# A helical minibinder against Mediator subunit 22

The target was an annelid sequence, possibly a single domain, of Mediator of RNA polymerase II transcription subunit 22. The binding site lay along its helices, where hydrophobic side chains were interspersed with polar and charged ones.

Target sequence: MSKSQTTAKVLPPTKESQLKSYQKRLKDDVRSMYENFSEIFKLVKIDEDSVLGKPSQAEQDRYEIEVRAANMVRAAESLMRLVSEIKQFLILNDFAQVNEALKQNVDYYMRAQNKIDSHINIIREEMINELYDLEEEYYSSQYK

The starting binder had 73 residues and met the target with three helices.

Starting binder sequence: GVTERDFRDKARDAIRDLADADDRDDVKKAGRSWEDALKDLAELFDDWGGFDELADLLDDDVDDFIDAIRDIA

A model of the two together, with the target as the first chain:
Amino acid sequence: MSKSQTTAKVLPPTKESQLKSYQKRLKDDVRSMYENFSEIFKLVKIDEDSVLGKPSQAEQDRYEIEVRAANMVRAAESLMRLVSEIKQFLILNDFAQVNEALKQNVDYYMRAQNKIDSHINIIREEMINELYDLEEEYYSSQYK
Amino acid sequence: GVTERDFRDKARDAIRDLADADDRDDVKKAGRSWEDALKDLAELFDDWGGFDELADLLDDDVDDFIDAIRDIA
């Protein structure tokens, strides 16, 4: 069982809240990458199959592709920052957990940590299910 | 295993492939490069623990997305 952390020992926000924030940021960044890539691919496919006679429409499509690519760059940079933040969070929390385990052993903190960890796992399962549901709705709406 | 730098390098390569894409096949190539980058990210999270389920989701979603694009073409 992981060593419980009090709010006084956990960096603000709490460990549970920080893990939820990381999971949400990951989901948001990956979703942004998929959505922007899908739109770029649609625009490239349409131009290849289209009989567009208007140069202004082709320029608008190229501009949208550039904006979408910039959004993908922004999402990739956000993921790189997220990776660095999670790495630092894990190092700091591992060090703090070892110190806490060596210095104190209190039933209250252990019970609170177990409850928080259980809630985090439930939320992770809900996020995974929501990602599957959103992906299926997104692709179904595109192909229906 | 996979490092943060490995993910960063592949993500940058995938974005360059997309920016240089001239046709549908180039866009598909960029998509595969992106899949490689996201699989590195999933492996990185799997190595760190606590994110195994998100790592699995990334692998499944990327494969399904690329396969769907391939089937449309």

All structures and changes in binding came from computation, not experiment. A script chose the mutations, always in the binder, and each step began from the best design so far.

## 1. F51W, D64E and I69L

Our model estimated that F51W, D64E and I69L together diminished binding. The binder's loop residue Phe51 had rested on target Ile86, and its Ile69, in helix 3, on target Phe37; Asp64 had no lasting contact. The variant could not be placed reliably, leaving the cause unresolved.

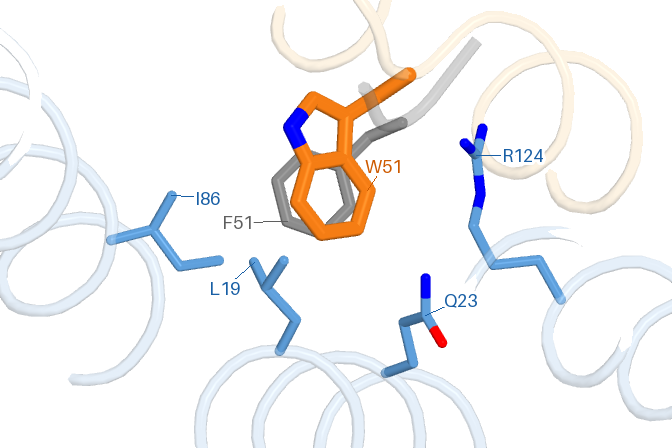
F51W overlaid on the earlier pose near target Leu19, Gln23 and Ile86, with the old side chain gray, the new one orange and target residues blue. In every panel, a dashed line is a polar contact in that particular model; the discussion ignores those that don't recur across predictions.

## 2. W48L

Under W48L, predicted binding was worse. In binder helix 2, Trp48 had covered target Val83, Ile86, Lys87 and Leu90. The variant's pose was uncertain, but the smaller leucine may have covered too little of that patch in this version of the binder.

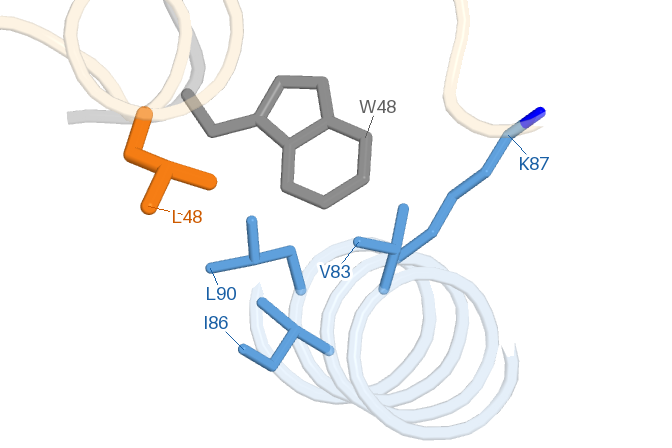
W48L overlaid on the earlier pose, with target Val83, Ile86, Lys87 and Leu90.

## 3. A11R and L58Y

We evaluated A11R with L58Y, and this binder was predicted to bind far more weakly. Its Ala11 (helix 1) had grazed target Ala76 and Met80, and its Leu58 (helix 3) target Val30. No dependable pose emerged; either larger side chain might have crowded the interface.

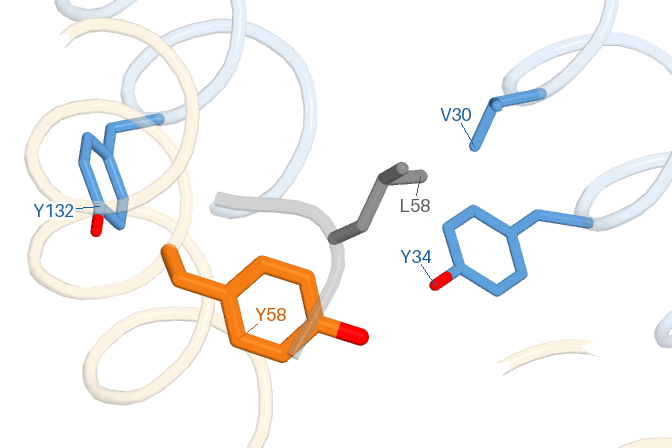
L58Y overlaid on the earlier pose, with target Val30, Tyr34 and Tyr132.

## 4. R8M and F51W

Versus the best design so far, the R8M and F51W variant was probably the weaker binder. Binder Arg8, in helix 1, had lain against target Met80, and Phe51 against target Ile86. The new contacts were uncertain. F51W had now featured in two setbacks, though never alone.

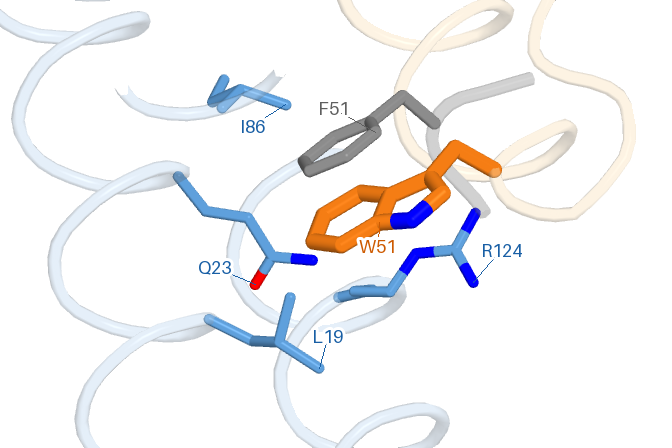
F51W overlaid on the earlier pose, with target Leu19, Gln23 and Ile86.

## 5. L54Q

The model estimated that L54Q weakened binding. Leu54, in binder helix 3, had nestled against target Gln23 and Leu26. The variant had no reliable pose, but a polar amide was plausibly a poor substitute for that hydrophobic contact.

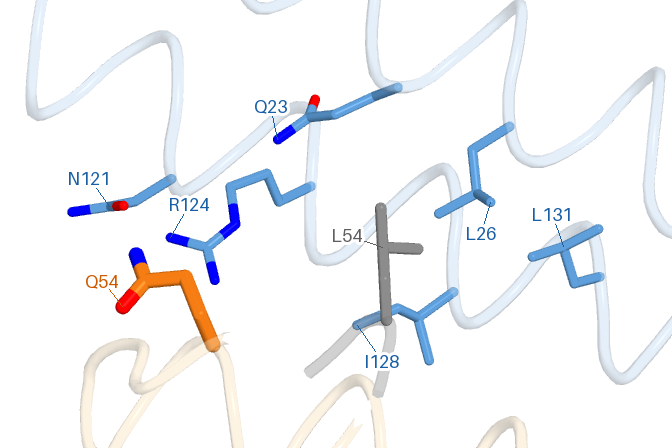
L54Q overlaid on the earlier pose, with target residues including Gln23 and Leu26.

## 6. I15A

Under I15A, predicted binding was better, and the mutation was carried forward. In binder helix 1, Ile15 had pressed on target Met72 and Val73, whereas Ala15 met target Ala69. The pose shifted: binder Leu38 reached target Met33, while binder Glu4 lost its hydrogen bond to target Ser84. Removing bulk may have let the helices settle more comfortably.

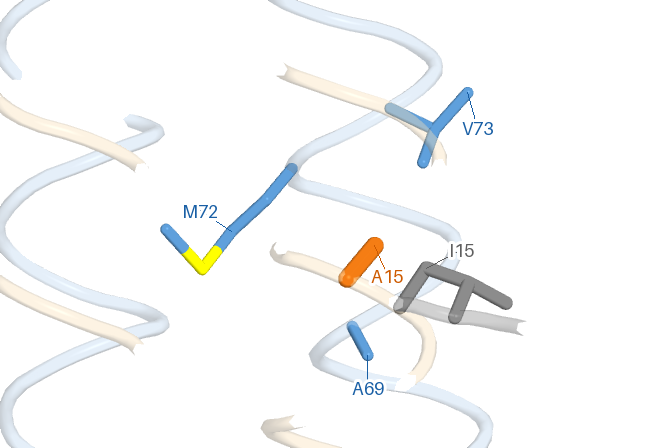
I15A with target Ala69, Met72 and Val73.

## 7. R8H, A19M and F51V

With R8H, A19M and F51V, the binder was expected to bind more weakly. Its Arg8 had brushed target Met80; histidine lay against target Glu77. In helix 1, Met19 kept Ala19's contact with target Glu66 and added Ala69, but lost a backbone hydrogen bond to target Arg62.

Binder Phe51 had touched target Ile86, Leu90 and Leu102, while valine retained only Leu90, although binder Leu54 picked up Leu102. The lost packing or hydrogen bond may have outweighed the gains.

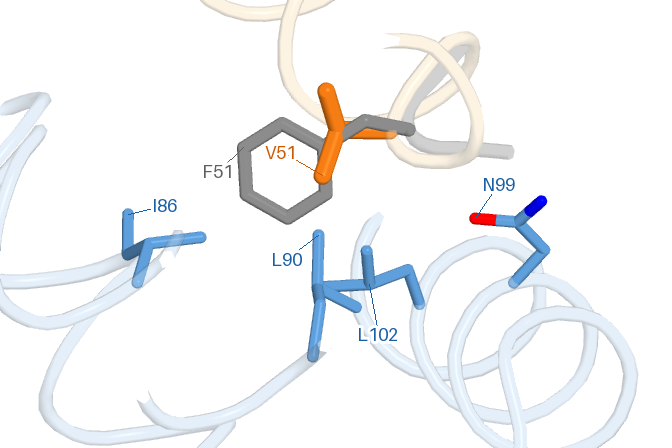
F51V with target Ile86, Leu90, Asn99 and Leu102.

## 8. R12Y, L18K and R24K

Versus the best design so far, the R12Y, L18K and R24K variant was probably much the weaker binder, and its pose was unclear. In helix 1, Arg12 had skimmed target Val73, and Leu18 had sat among target Phe37, Ile40 and Met72. In helix 2, Arg24 had lain on target Phe41 and the like-charged Lys45. Putting a charge into Leu18's hydrophobic surroundings was a plausible cause, though it was not tested separately.

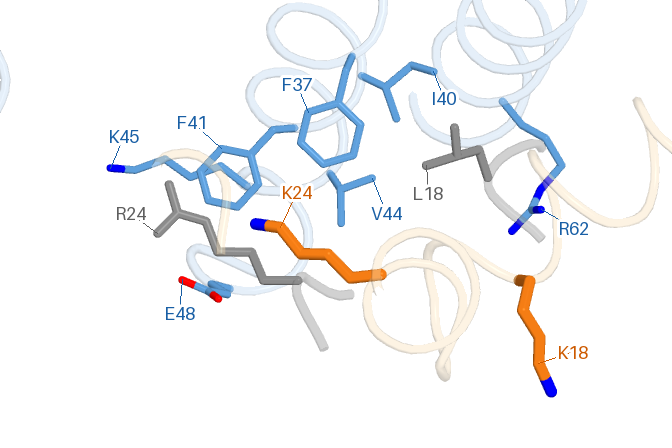
L18K and R24K overlaid on the earlier pose, with target residues including Phe37, Ile40, Phe41 and Lys45.

## 9. L41P and I72V

Our model estimated that L41P and I72V left binding about the same, and neither was kept. In binder helix 2, proline preserved Leu41's contact with target Leu79. In helix 3, valine held Ile72's contact with target Phe41 and added Leu131. The retained packing may explain the tolerance, although proline usually strains helices.

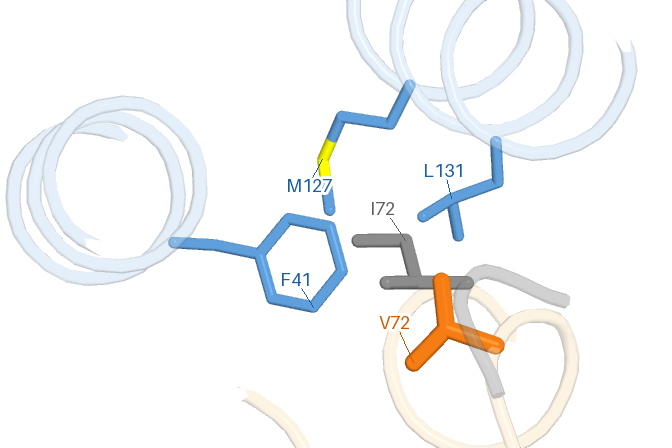
I72V with target Phe41, Met127 and Leu131, the old binder overlaid on the new pose.

## 10. A19D, D22N and F65L

Under A19D, D22N and F65L, predicted binding was far worse, with no trustworthy pose. Binder Ala19 had hydrogen-bonded through its backbone to target Arg62 and touched Glu66, while loop residue Asp22 had formed a salt bridge with that arginine. Phe65, in helix 3, had met target Tyr34 and Phe37. Possible costs were an acid beside Glu66, a neutralized salt bridge and a missing aromatic ring.

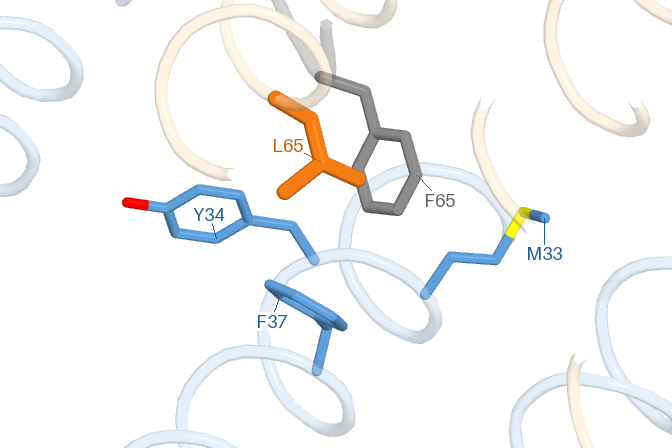
F65L with target Met33, Tyr34 and Phe37.

## 11. R24M and G31V

We evaluated R24M with G31V, and the modelled binding was far weaker. Methionine removed binder Arg24's charge near target Lys45, but also its polar tip beside target Phe41. Gly31, in binder helix 2, had lightly touched target Phe37, so valine may have lacked room. Without a credible pose, these explanations remained guesses.

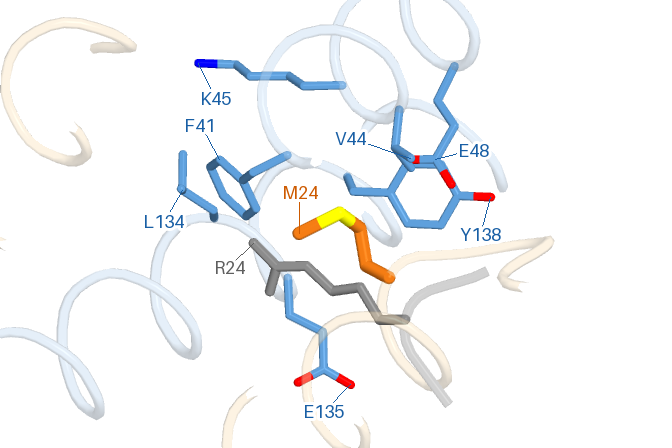
R24M with target residues including Phe41, Val44, Lys45 and Glu48.

## 12. A11G, F51L and A68V

Versus the best design so far, the A11G, F51L and A68V variant was probably a far weaker binder. Its parent's Ala11 had grazed target Val73 and Ala76, Phe51 had met target Ile86, Leu90 and Leu102, and Ala68 (helix 3) had touched target Tyr34. The new arrangement was uncertain; glycine may have loosened helix 1, or leucine filled less space than the ring.

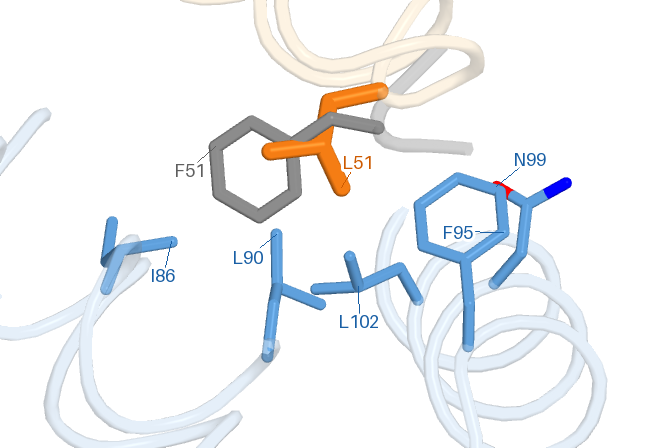
F51L with target residues including Ile86, Leu90 and Leu102.

## 13. K28R and W48L

The model estimated that K28R and W48L boosted binding, and both were kept. Neither lysine nor arginine at position 28, in binder helix 2, touched the target consistently. Leu48 retained target Ile86 and Lys87 but gave up Trp48's contacts with Val83 and Leu90, while binder Leu44 gained target Met80.

W48L alone had been unfavorable in step 2. The pose shift after I15A, or the accompanying K28R, may have made the difference; the contacts did not settle this.

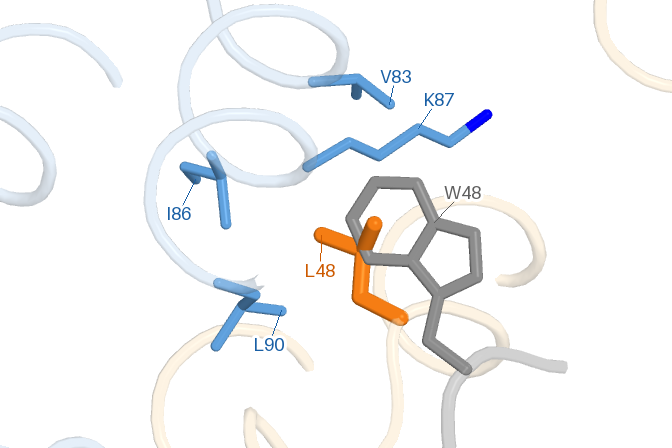
W48L with target Val83, Ile86, Lys87 and Leu90.

## 14. R8Y, L44V and I69P

Under R8Y, L44V and I69P, predicted binding improved, and all three were carried forward. Binder Arg8 had only brushed target Met80, but tyrosine spread across Val73, Ala76, Glu77 and Met80 and hydrogen-bonded to Glu77. In helix 2, Val44 met target Val83 where Leu44 had met Met80. Pro69 kept Ile69's contact with target Phe37 and added Phe41.

Elsewhere, binder Glu4, Phe7 and Leu48 gained target Val83, Leu79 and Leu90, respectively. Binder Arg12 lost its salt bridge to target Glu77, and Ala15 left target Ala69. Broader packing plausibly helped, but no single mutation could be credited.

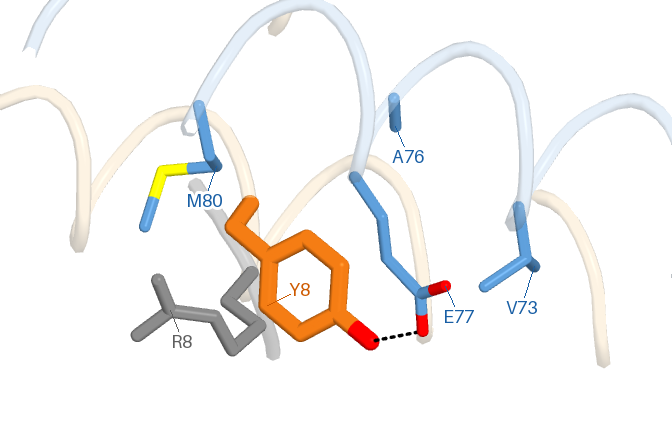
R8Y with target Val73, Ala76, Glu77 and Met80.

## 15. Y8R and L18A

With Y8R and L18A, the binder was predicted to bind more weakly. Its Arg8 again merely grazed target Met80, lacking tyrosine's packing and hydrogen bond. Ala18 kept target Ile40 but lost Phe37 and Met72.

Binder Arg12 regained its salt bridge to target Glu77, and Ile72 reached target Ser38. However, binder Leu48 lost target Leu90, and Arg24 lost a hydrogen bond to target Phe41's backbone. Thinner packing at either mutated position could explain the decline.

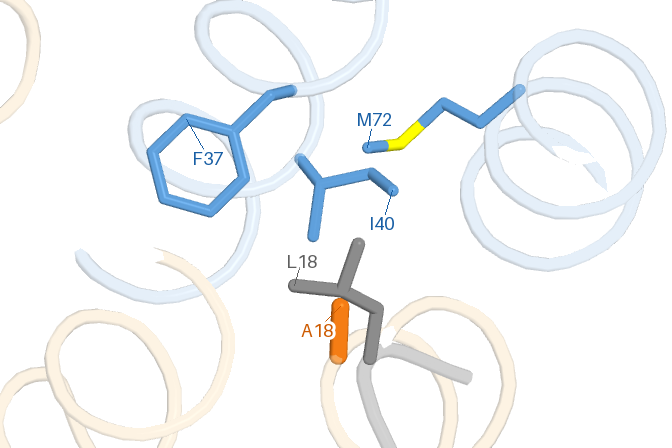
L18A with target Phe37, Ile40 and Met72.

## 16. D23N, D61E and A68G

Versus the best design so far, the D23N, D61E and A68G variant was probably an equally good binder, and it was not kept. In the binder loop, Asn23 brushed target Val44, as aspartate had, and also Glu48. In helix 3, Glu61 preserved the contact with target Val30, while Gly68 only skimmed target Tyr34. The Arg24 hydrogen bond and Leu48–Leu90 contact vanished here too, suggesting that neither was essential.

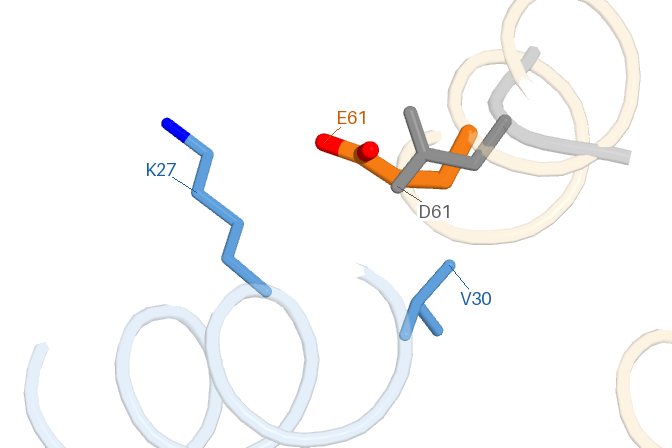
D61E with target Lys27 and Val30.

## What the target wanted

The best design came from step 14 and carried R8Y, I15A, K28R, L44V, W48L and I69P. Its predicted binding was far better than the starting binder's, and its interface was modelled with confidence.

Final binder sequence: GVTERDFYDKARDAARDLADADDRDDVRKAGRSWEDALKDLAEVFDDLGGFDELADLLDDDVDDFIDAPRDIA

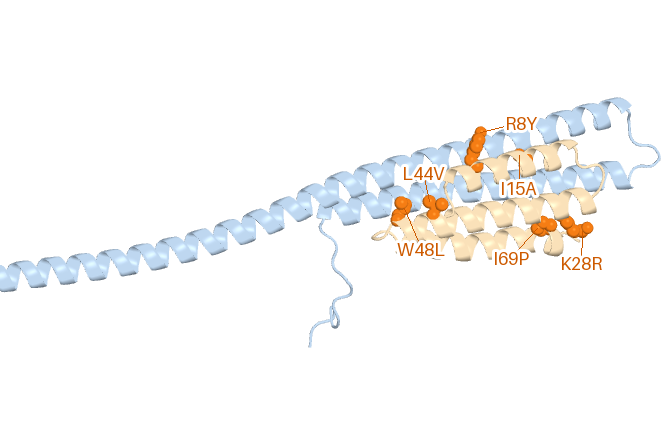
The final complex, with the target pale blue, the binder pale orange and side chains that differ from the start as orange spheres.

The predictions favored an extended hydrophobic face, although combined mutations left most individual preferences tentative. Binder Leu18, Val27, Trp34, Phe65 and Pro69 covered the target patch around Met33, Phe37, Phe41 and Met72. Binder Phe7 and Tyr8 supplied rings near target Ala76 and Met80, with tyrosine's hydroxyl suiting target Glu77. Binder Val44, Phe45, Leu48 and Phe51 covered the stretch from target Val83 to Leu90, and Leu54 lay against target Leu26.

Single mutations supported small alanine over isoleucine at binder position 15 and hydrophobic leucine over glutamine at 54, while the better size at 48 depended on context. The predictions also suggested avoiding a charged or shortened side chain at 18, extra bulk at 11 or 31, and replacement of Arg24, Phe51 or Phe65.